Side chains at the interface of a PadR domain and its minibinder

The target is a transcription regulator PadR N-terminal domain-containing protein from Actinomycetes: MKFEHVLLGFVAMRPCTGYDLKRWLDSEMGRMIRLRTQQSQIYRTLGRMCADGWIDYTVERNEGRPDSKVYRVTDAGERALRDRLAEPYTPSPDFGDPEFLIRYTFAIFLSEEEQIRLVRTELEARRAQAARFRAREIREEPWLAGVDRNRMTQILDHVHDYKSRTLDTHVHWLEETLAELTK

The starting binder has 63 residues: MSELDKLIAEMDERLKALAERYGGSVTEEIFNLMYEKAFDELTKNPSEETIDEAVEDLDEMLQ

Folding the sequences together gives this model.
């Protein structure tokens, strides 16, 4: 998902300033979607979104502080966001693509059926990934001479177990989420 | 890089350096409000003078 649609999603959730957007992108939640938060990038993007008619703003005057622009989504912006979120979701076969979390962050703009479809599609992908990962066997590698192969095997098995547990946790969360959506 | 892009990069450097000199006296909110104002002015009037004015405005705000 392009950065402009991510910002559009946040502005559509509530009126906000450029600073509000920066705070959100710098938060733990914003870091989960793996977007860079350079100040100029935010304001360039807001400028483009205004020029495209997706957002508009009012100026709030503050005593003893600089004025602030409060951005709001327009009808055209709502349609642009909805159209982007309605595009078919194709999950990555491997975990690490933030596209699911970005779409789910904006799930309030999806119908219940669309939310169920999104979560089910991701669940199927993570189940398949977990199955492939459990079937994995350690391949022989060209290790440096003098490496303790037994200790290296123990370390790699431990790393494999960590990743396996992480994948199982994600699958479990998706299963719970889908159960809640289908109640 | 466009002429505007070069000016934005310069403004970014100078405003950040100024805020660092003031250390803990700069709130992120004040900096971002002044930055947005400076960015808007630079896009309307791309020049070194606009950057100089933005630096002066921030310096005055931080005093």
């Amino acid at each position: 998902m392009k950065f402009e649609h991510v910002l559009l999603g946040f502005v559509a959730m509530r009126p906000c300033t450029g600073y509000d957007l920066k705070r959100w992108l710098d938060s733990e939640m914003g870091r989960m979607i793996r977007l860079r938060t350079q100040q100029s990038q935010i304001y360039r993007t807001l400028g483009r979104m205004c020029a495209d008619g997706w957002i508009d703003y009012t100026v709030e005057r503050n005593e003893g502080r600089p004025d602030s622009k409060v951005y709001r989504v327009t009808d055209a912006g709502e349609r642009a966001l909805r159209d982007r979120l309605a595009e078919p979701y194709t999950p990555s076969p491997d975990f690490g693509d933030p596209e699911f979390l970005i779409r789910y962050t904006f799930a309030i703009f999806l119908s219940e059926e669309e939310q169920i479809r999104l979560v089910r599609t991701e669940l199927e992908a993570r189940r398949a990934q977990a199955a492939r990962f459990r079937a994995r066997e350690i391949r022989e590698e060209p290790w440096l001479a003098g490496v303790d192969r037994n200790r290296m095997t123990q370390i790699l098995d431990h790393v494999h177990d960590y990743k396996s547990r992480t994948l199982d946790t994600h699958v479990h969360w998706l299963e719970e989420t889908l159960a809640e959506l289908t109640k | 890089m466009s002429e505007l892009d070069k000016l934005i990069a310069e403004m970014d450097e100078r405003l950040k350096a100024l805020a660092e000199r003031y250390g803990g006296s700069v709130t992120e909110e004040i900096f971002n409000l002044m930055y947005e104002k400076a960015f808007d002015e630079l896009t309307k009037n791309p020049s070194e003078e606009t950057i100089d004015e933005a630096v002066e405005d921030l310096d005055e705000m931080l005093q």

The site comprises target helix residues Y19, K22, D26, Q39, S40, Y43 and R44, a loop carrying R65 and P66, and strand residues S68, K69 and Y71. The binder meets it mainly through its second helix. None of these binders has been made or assayed; all structures and outcomes are computed.

Each trial alters the best binder so far, called the reference, which at first is the starting design.

If E to Y at position 36 goes into the binder, is the complex more or less stable?

Prediction: Far less stable. Binder E36, in the second helix, lies against target Y43 and K69 and hydrogen bonds to target Y71. With tyrosine, the binder has no reliable placement, suggesting that a bulky, neutral ring cannot stand in for the carboxylate.

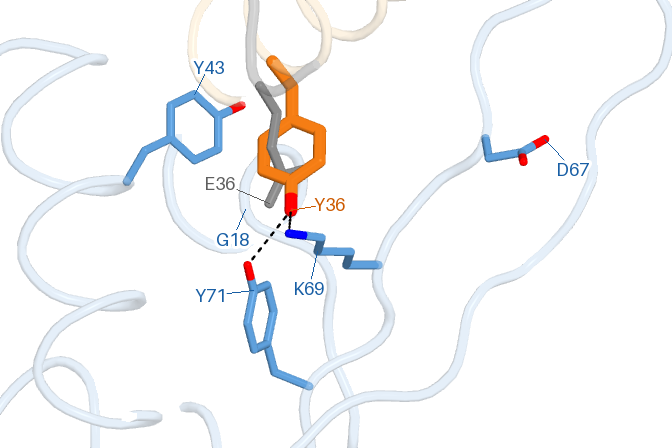
E to Y at position 36, with the old side chain gray, the new one orange, and target residues including Y43, K69 and Y71 blue. These views use one predicted model apiece and draw its polar contacts as dashes; a bond that most other predictions lack is treated as absent in the text.

Could E to Y at position 28, with F to L at position 39, cost the binder some of its grip?

Prediction: Yes, the grip loosens. Binder Y28 keeps the contact with target Y19 and adds hydrogen bonds to target K22 and D26. Further along the second helix, L39 retains target S40 and Y43 but loses R44. Binder I8 and K16 gain contacts with target R44 and Q39, respectively. Losing the phenyl ring may outweigh these gains, though neither substitution is tried alone.

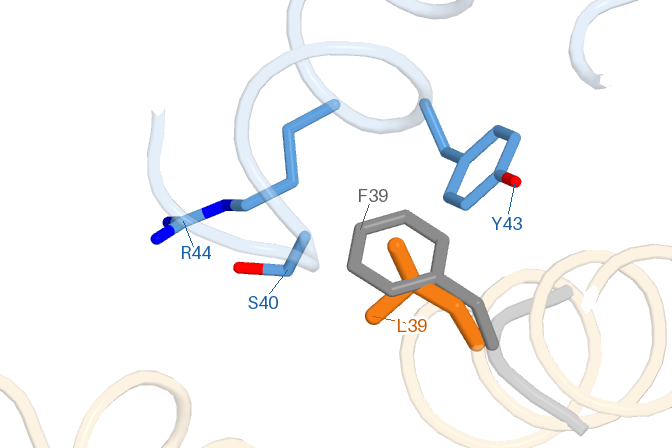
F to L at position 39, beside target S40, Y43 and R44.

Does a variant with E to I at position 28 and D to N at position 40 bind more tightly or more loosely?

Prediction: Much more loosely. In the reference, binder E28 rests on target Y19, and binder D40 forms a salt bridge with target K69. Neutral asparagine cannot keep that bridge, but either change could be why the variant finds no clear binding position.

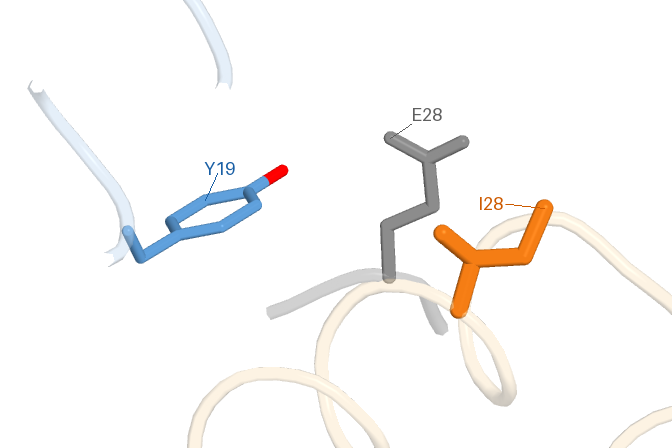
E to I at position 28, overlaid on the reference pose near target Y19.

Would you expect E to N at position 36 to destabilise the complex?

Prediction: Yes, severely. No dependable arrangement emerges. Asparagine is shorter than glutamate and uncharged, so it probably struggles both to reach target Y71 and to attract target K69.

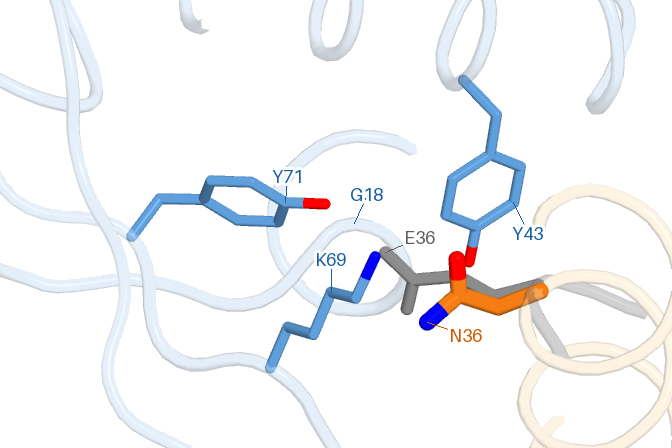
E to N at position 36, among target Y43, K69 and Y71.

With E to I at position 29 and F to L at position 39, is the complex more or less stable?

Prediction: Less stable. Binder I29 still touches target Y19 and R65, but the salt bridge to R65 is gone. Binder L39 again loses target R44, which binder I8 picks up. Binder L33 also parts from target S68, and binder M61 from target P66. Leucine at 39 is now common to two setbacks, making it a suspect without proving it responsible.

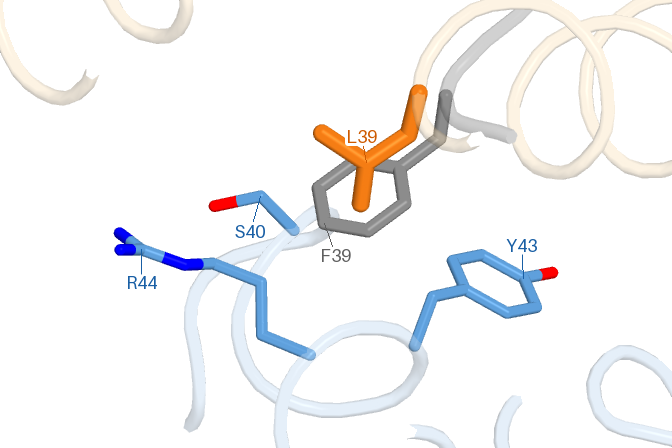
F to L at position 39, facing target S40, Y43 and R44.

Could E to L at position 29, together with Y to Q at position 35, weaken the binder's hold?

Prediction: Yes, greatly. The variant cannot be placed with confidence. It gives up the charge that pairs with target R65 and the mid-helix ring that covers target Q39, S40 and Y43. Either loss could matter.

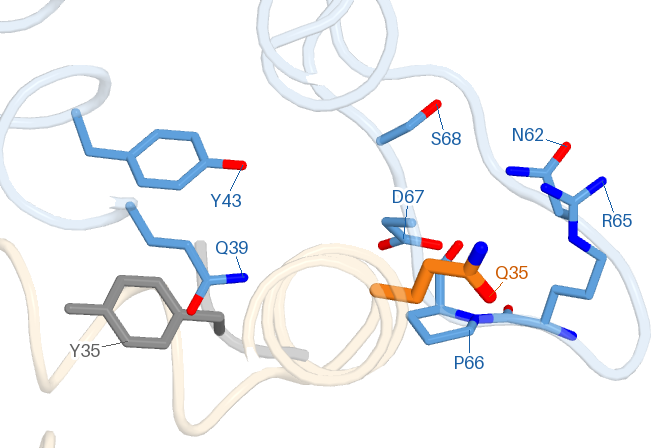
Y to Q at position 35, overlaid on the reference pose with target Q39, Y43 and the loop around P66.

Does I to R at position 8 make binding tighter or looser?

Prediction: Far looser. Binder I8, in the first helix, only grazes target S40 and R44, yet arginine leaves the binding mode uncertain. A long, positive side chain may crowd or repel target R44.

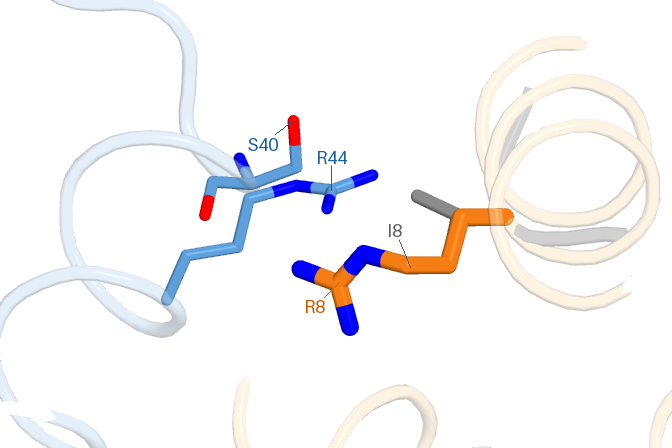
I to R at position 8, overlaid on the reference pose near target S40 and R44.

Would you expect E to Q at position 36 to make the complex less stable?

Prediction: Yes, it is likely destabilised. Glutamine has glutamate's length and preserves both the contact with target Y43 and the hydrogen bond to target Y71, but loses target K69. The setback is milder than with asparagine, which suggests that reach and charge each contribute.

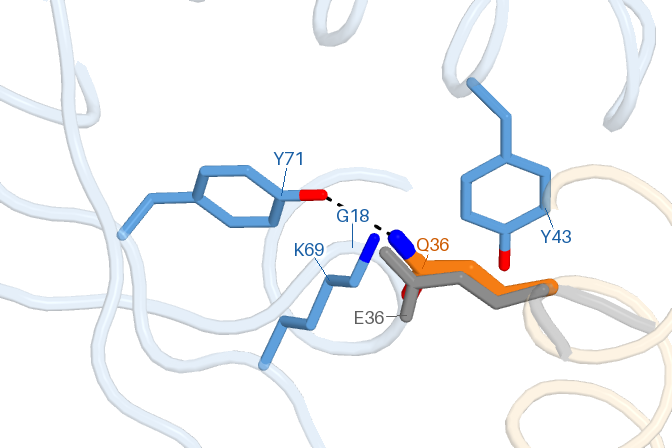
E to Q at position 36, with target Y43, K69 and Y71.

If the binder takes I to Y at position 8, does the complex gain or lose stability?

Prediction: It loses a great deal. The slight contact with target S40 and R44 gives way to a complex with no well-defined geometry. Tyrosine is neutral, so repulsion cannot explain both results here. Excess bulk or disturbed packing within the binder would fit both.

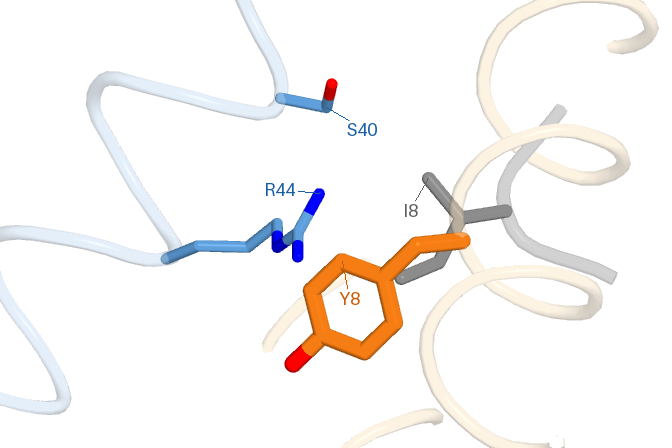
I to Y at position 8, beside target S40 and R44.

Could E to I at position 28, with F to D at position 31, loosen the grip?

Prediction: Yes, sharply. In the reference, these second-helix positions meet target Y19 and Q39, respectively; the variant has no convincing fit. Putting a charge where a ring packs may be costly, but isoleucine at 28 also appears in an earlier large setback.

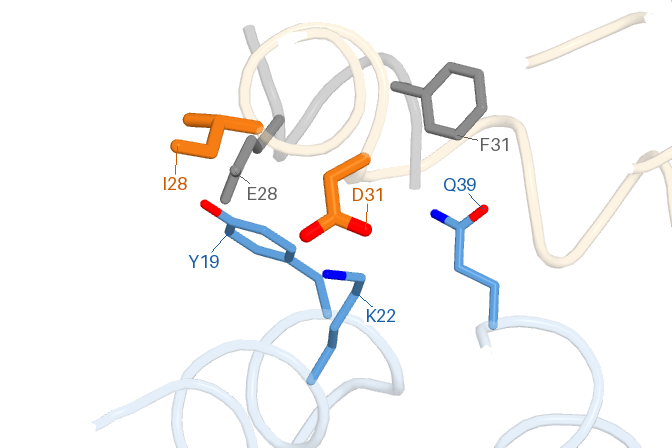
F to D at position 31 and E to I at position 28, overlaid on the reference pose with target Y19, K22 and Q39.

Can you tell whether N to L at position 32 gives tighter or looser binding?

Prediction: Tighter than the reference. Binder N32, in the second helix, touches target Y19 and K22 and hydrogen bonds to target Q39. Leucine gives up the bond and nestles against all three. The tyrosine ring and the carbon stretches of lysine and glutamine probably suit a nonpolar partner. This variant becomes the reference.

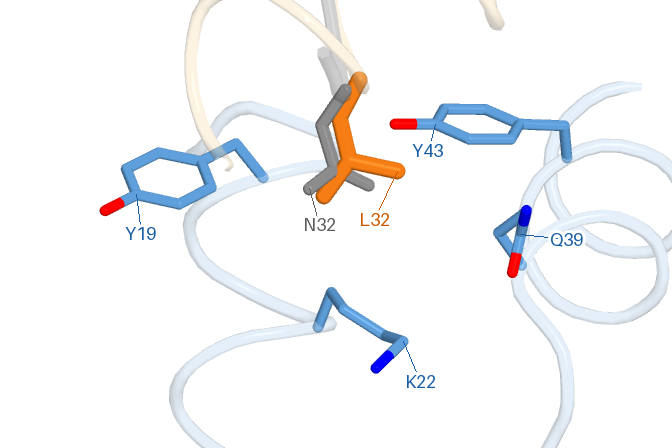
N to L at position 32, among target Y19, K22, Q39 and Y43.

Would you expect E to M at position 28, with F to L at position 31, to destabilise the complex?

Prediction: Yes, strongly. In the new reference, binder E28 touches target Y19 and forms a salt bridge with target K22, although the target's negative D26 is close. Binder F31 only brushes target Q39. The variant has no trustworthy placement, perhaps because the bridge is lost or because the ring supports the binder's own structure.

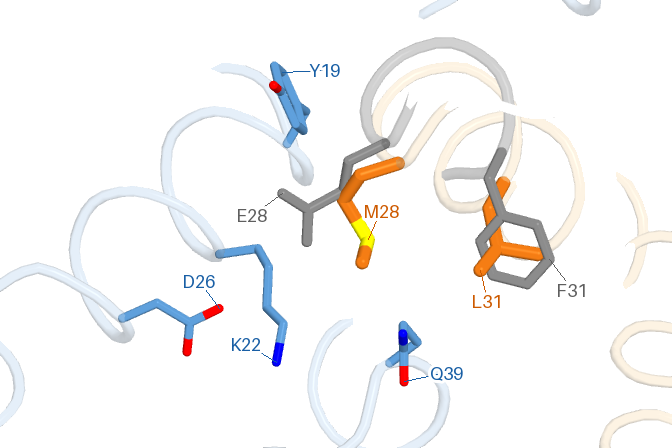
E to M at position 28 and F to L at position 31, with target Y19, K22, D26 and Q39.

If L to H at position 33 goes in, is the complex more or less stable?

Prediction: About equally stable. Histidine keeps leucine's contacts with target P66 and S68 and adds target T17, to no evident benefit. This second-helix position seems to tolerate a more polar side chain. The reference keeps L33.

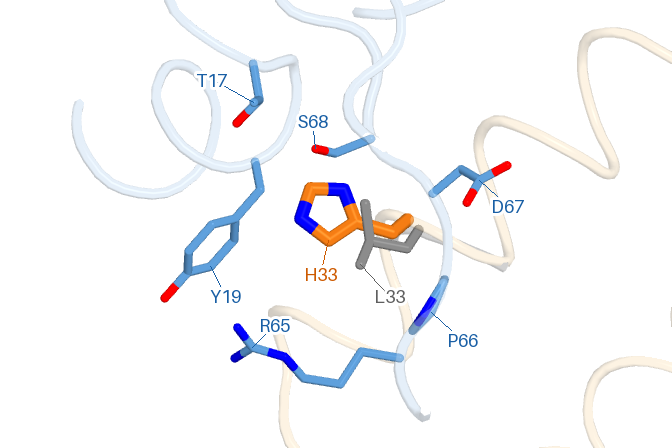
L to H at position 33, near target T17, P66 and S68.

Could M to W at position 34, with M to Y at position 61, cost the binder some grip?

Prediction: No, the grip tightens. Binder W34 lies against target P66, as methionine does, and binder K37 now joins it. In the third helix, Y61 leaves that proline and only skims target G64 and R65. Binder E29 loses its salt bridge to target R65. Aromatic rings pack well against proline, which may explain the gain, but the two substitutions cannot be separated. Both enter the reference.

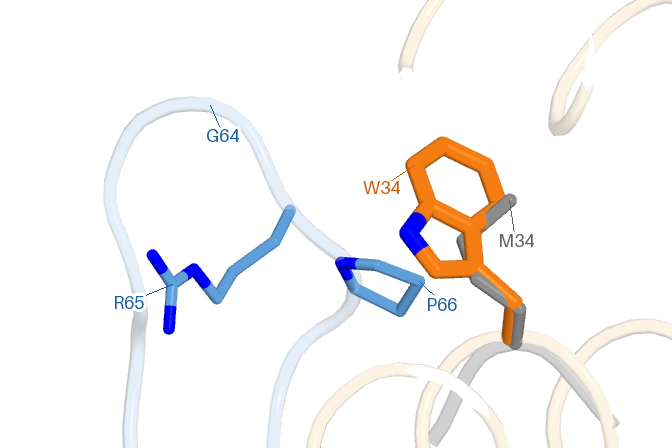
M to W at position 34, beside target G64, R65 and P66.

Does D to Y at position 12, with E to D at position 36, tighten or loosen binding?

Prediction: It loosens greatly. Binder D12, in the first helix, lightly touches target S40, whereas Y12 makes no consistent contact. Binder D36 keeps target Y43 and forms a salt bridge with target K69, but loses the hydrogen bond to target Y71. Charge without reach may be insufficient, though position 12 could share the blame.

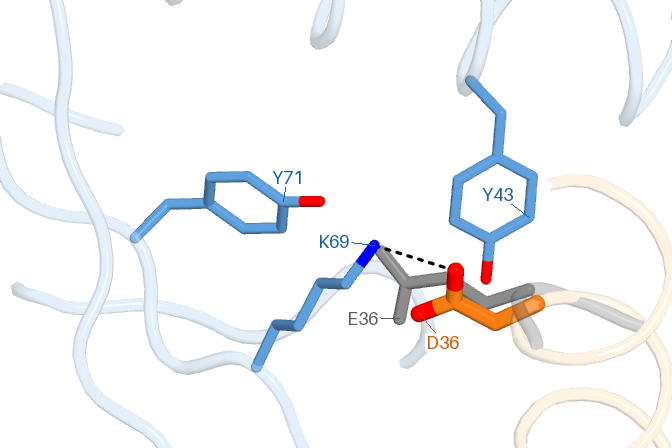
E to D at position 36, with target Y43, K69 and Y71.

The best design carries N to L at position 32, M to W at position 34 and M to Y at position 61, and is predicted to bind far better than the start: MSELDKLIAEMDERLKALAERYGGSVTEEIFLLWYEKAFDELTKNPSEETIDEAVEDLDEYLQ

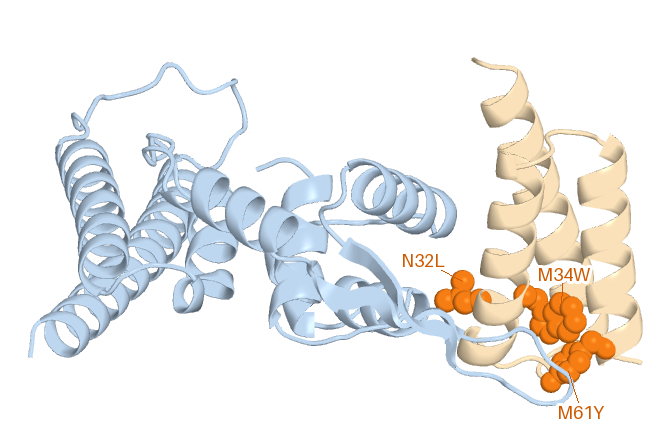
The final complex, with the target pale blue, the binder pale orange and the substituted side chains as orange spheres.

For this target, the predictions favor a helix with nonpolar packing and well-placed acids. On the binder, that means leucine at 32 against target Y19, K22 and Q39, and tryptophan at 34 against target P66, accompanied by tyrosine at 61. At 36 they favor glutamate, which reaches target Y71 while carrying a negative charge near target K69. Position 33 accepts leucine or histidine.

Less certainly, since the evidence comes from paired substitutions, they favor keeping the binder's rings at 31, 35 and 39 along the target helix from Q39 to R44, and its acids at 28, 29 and 40. Binder D5 pairs with target R44 but is never varied. The changes to avoid are shortening or neutralising binder E36 and placing large side chains such as arginine or tyrosine at position 8.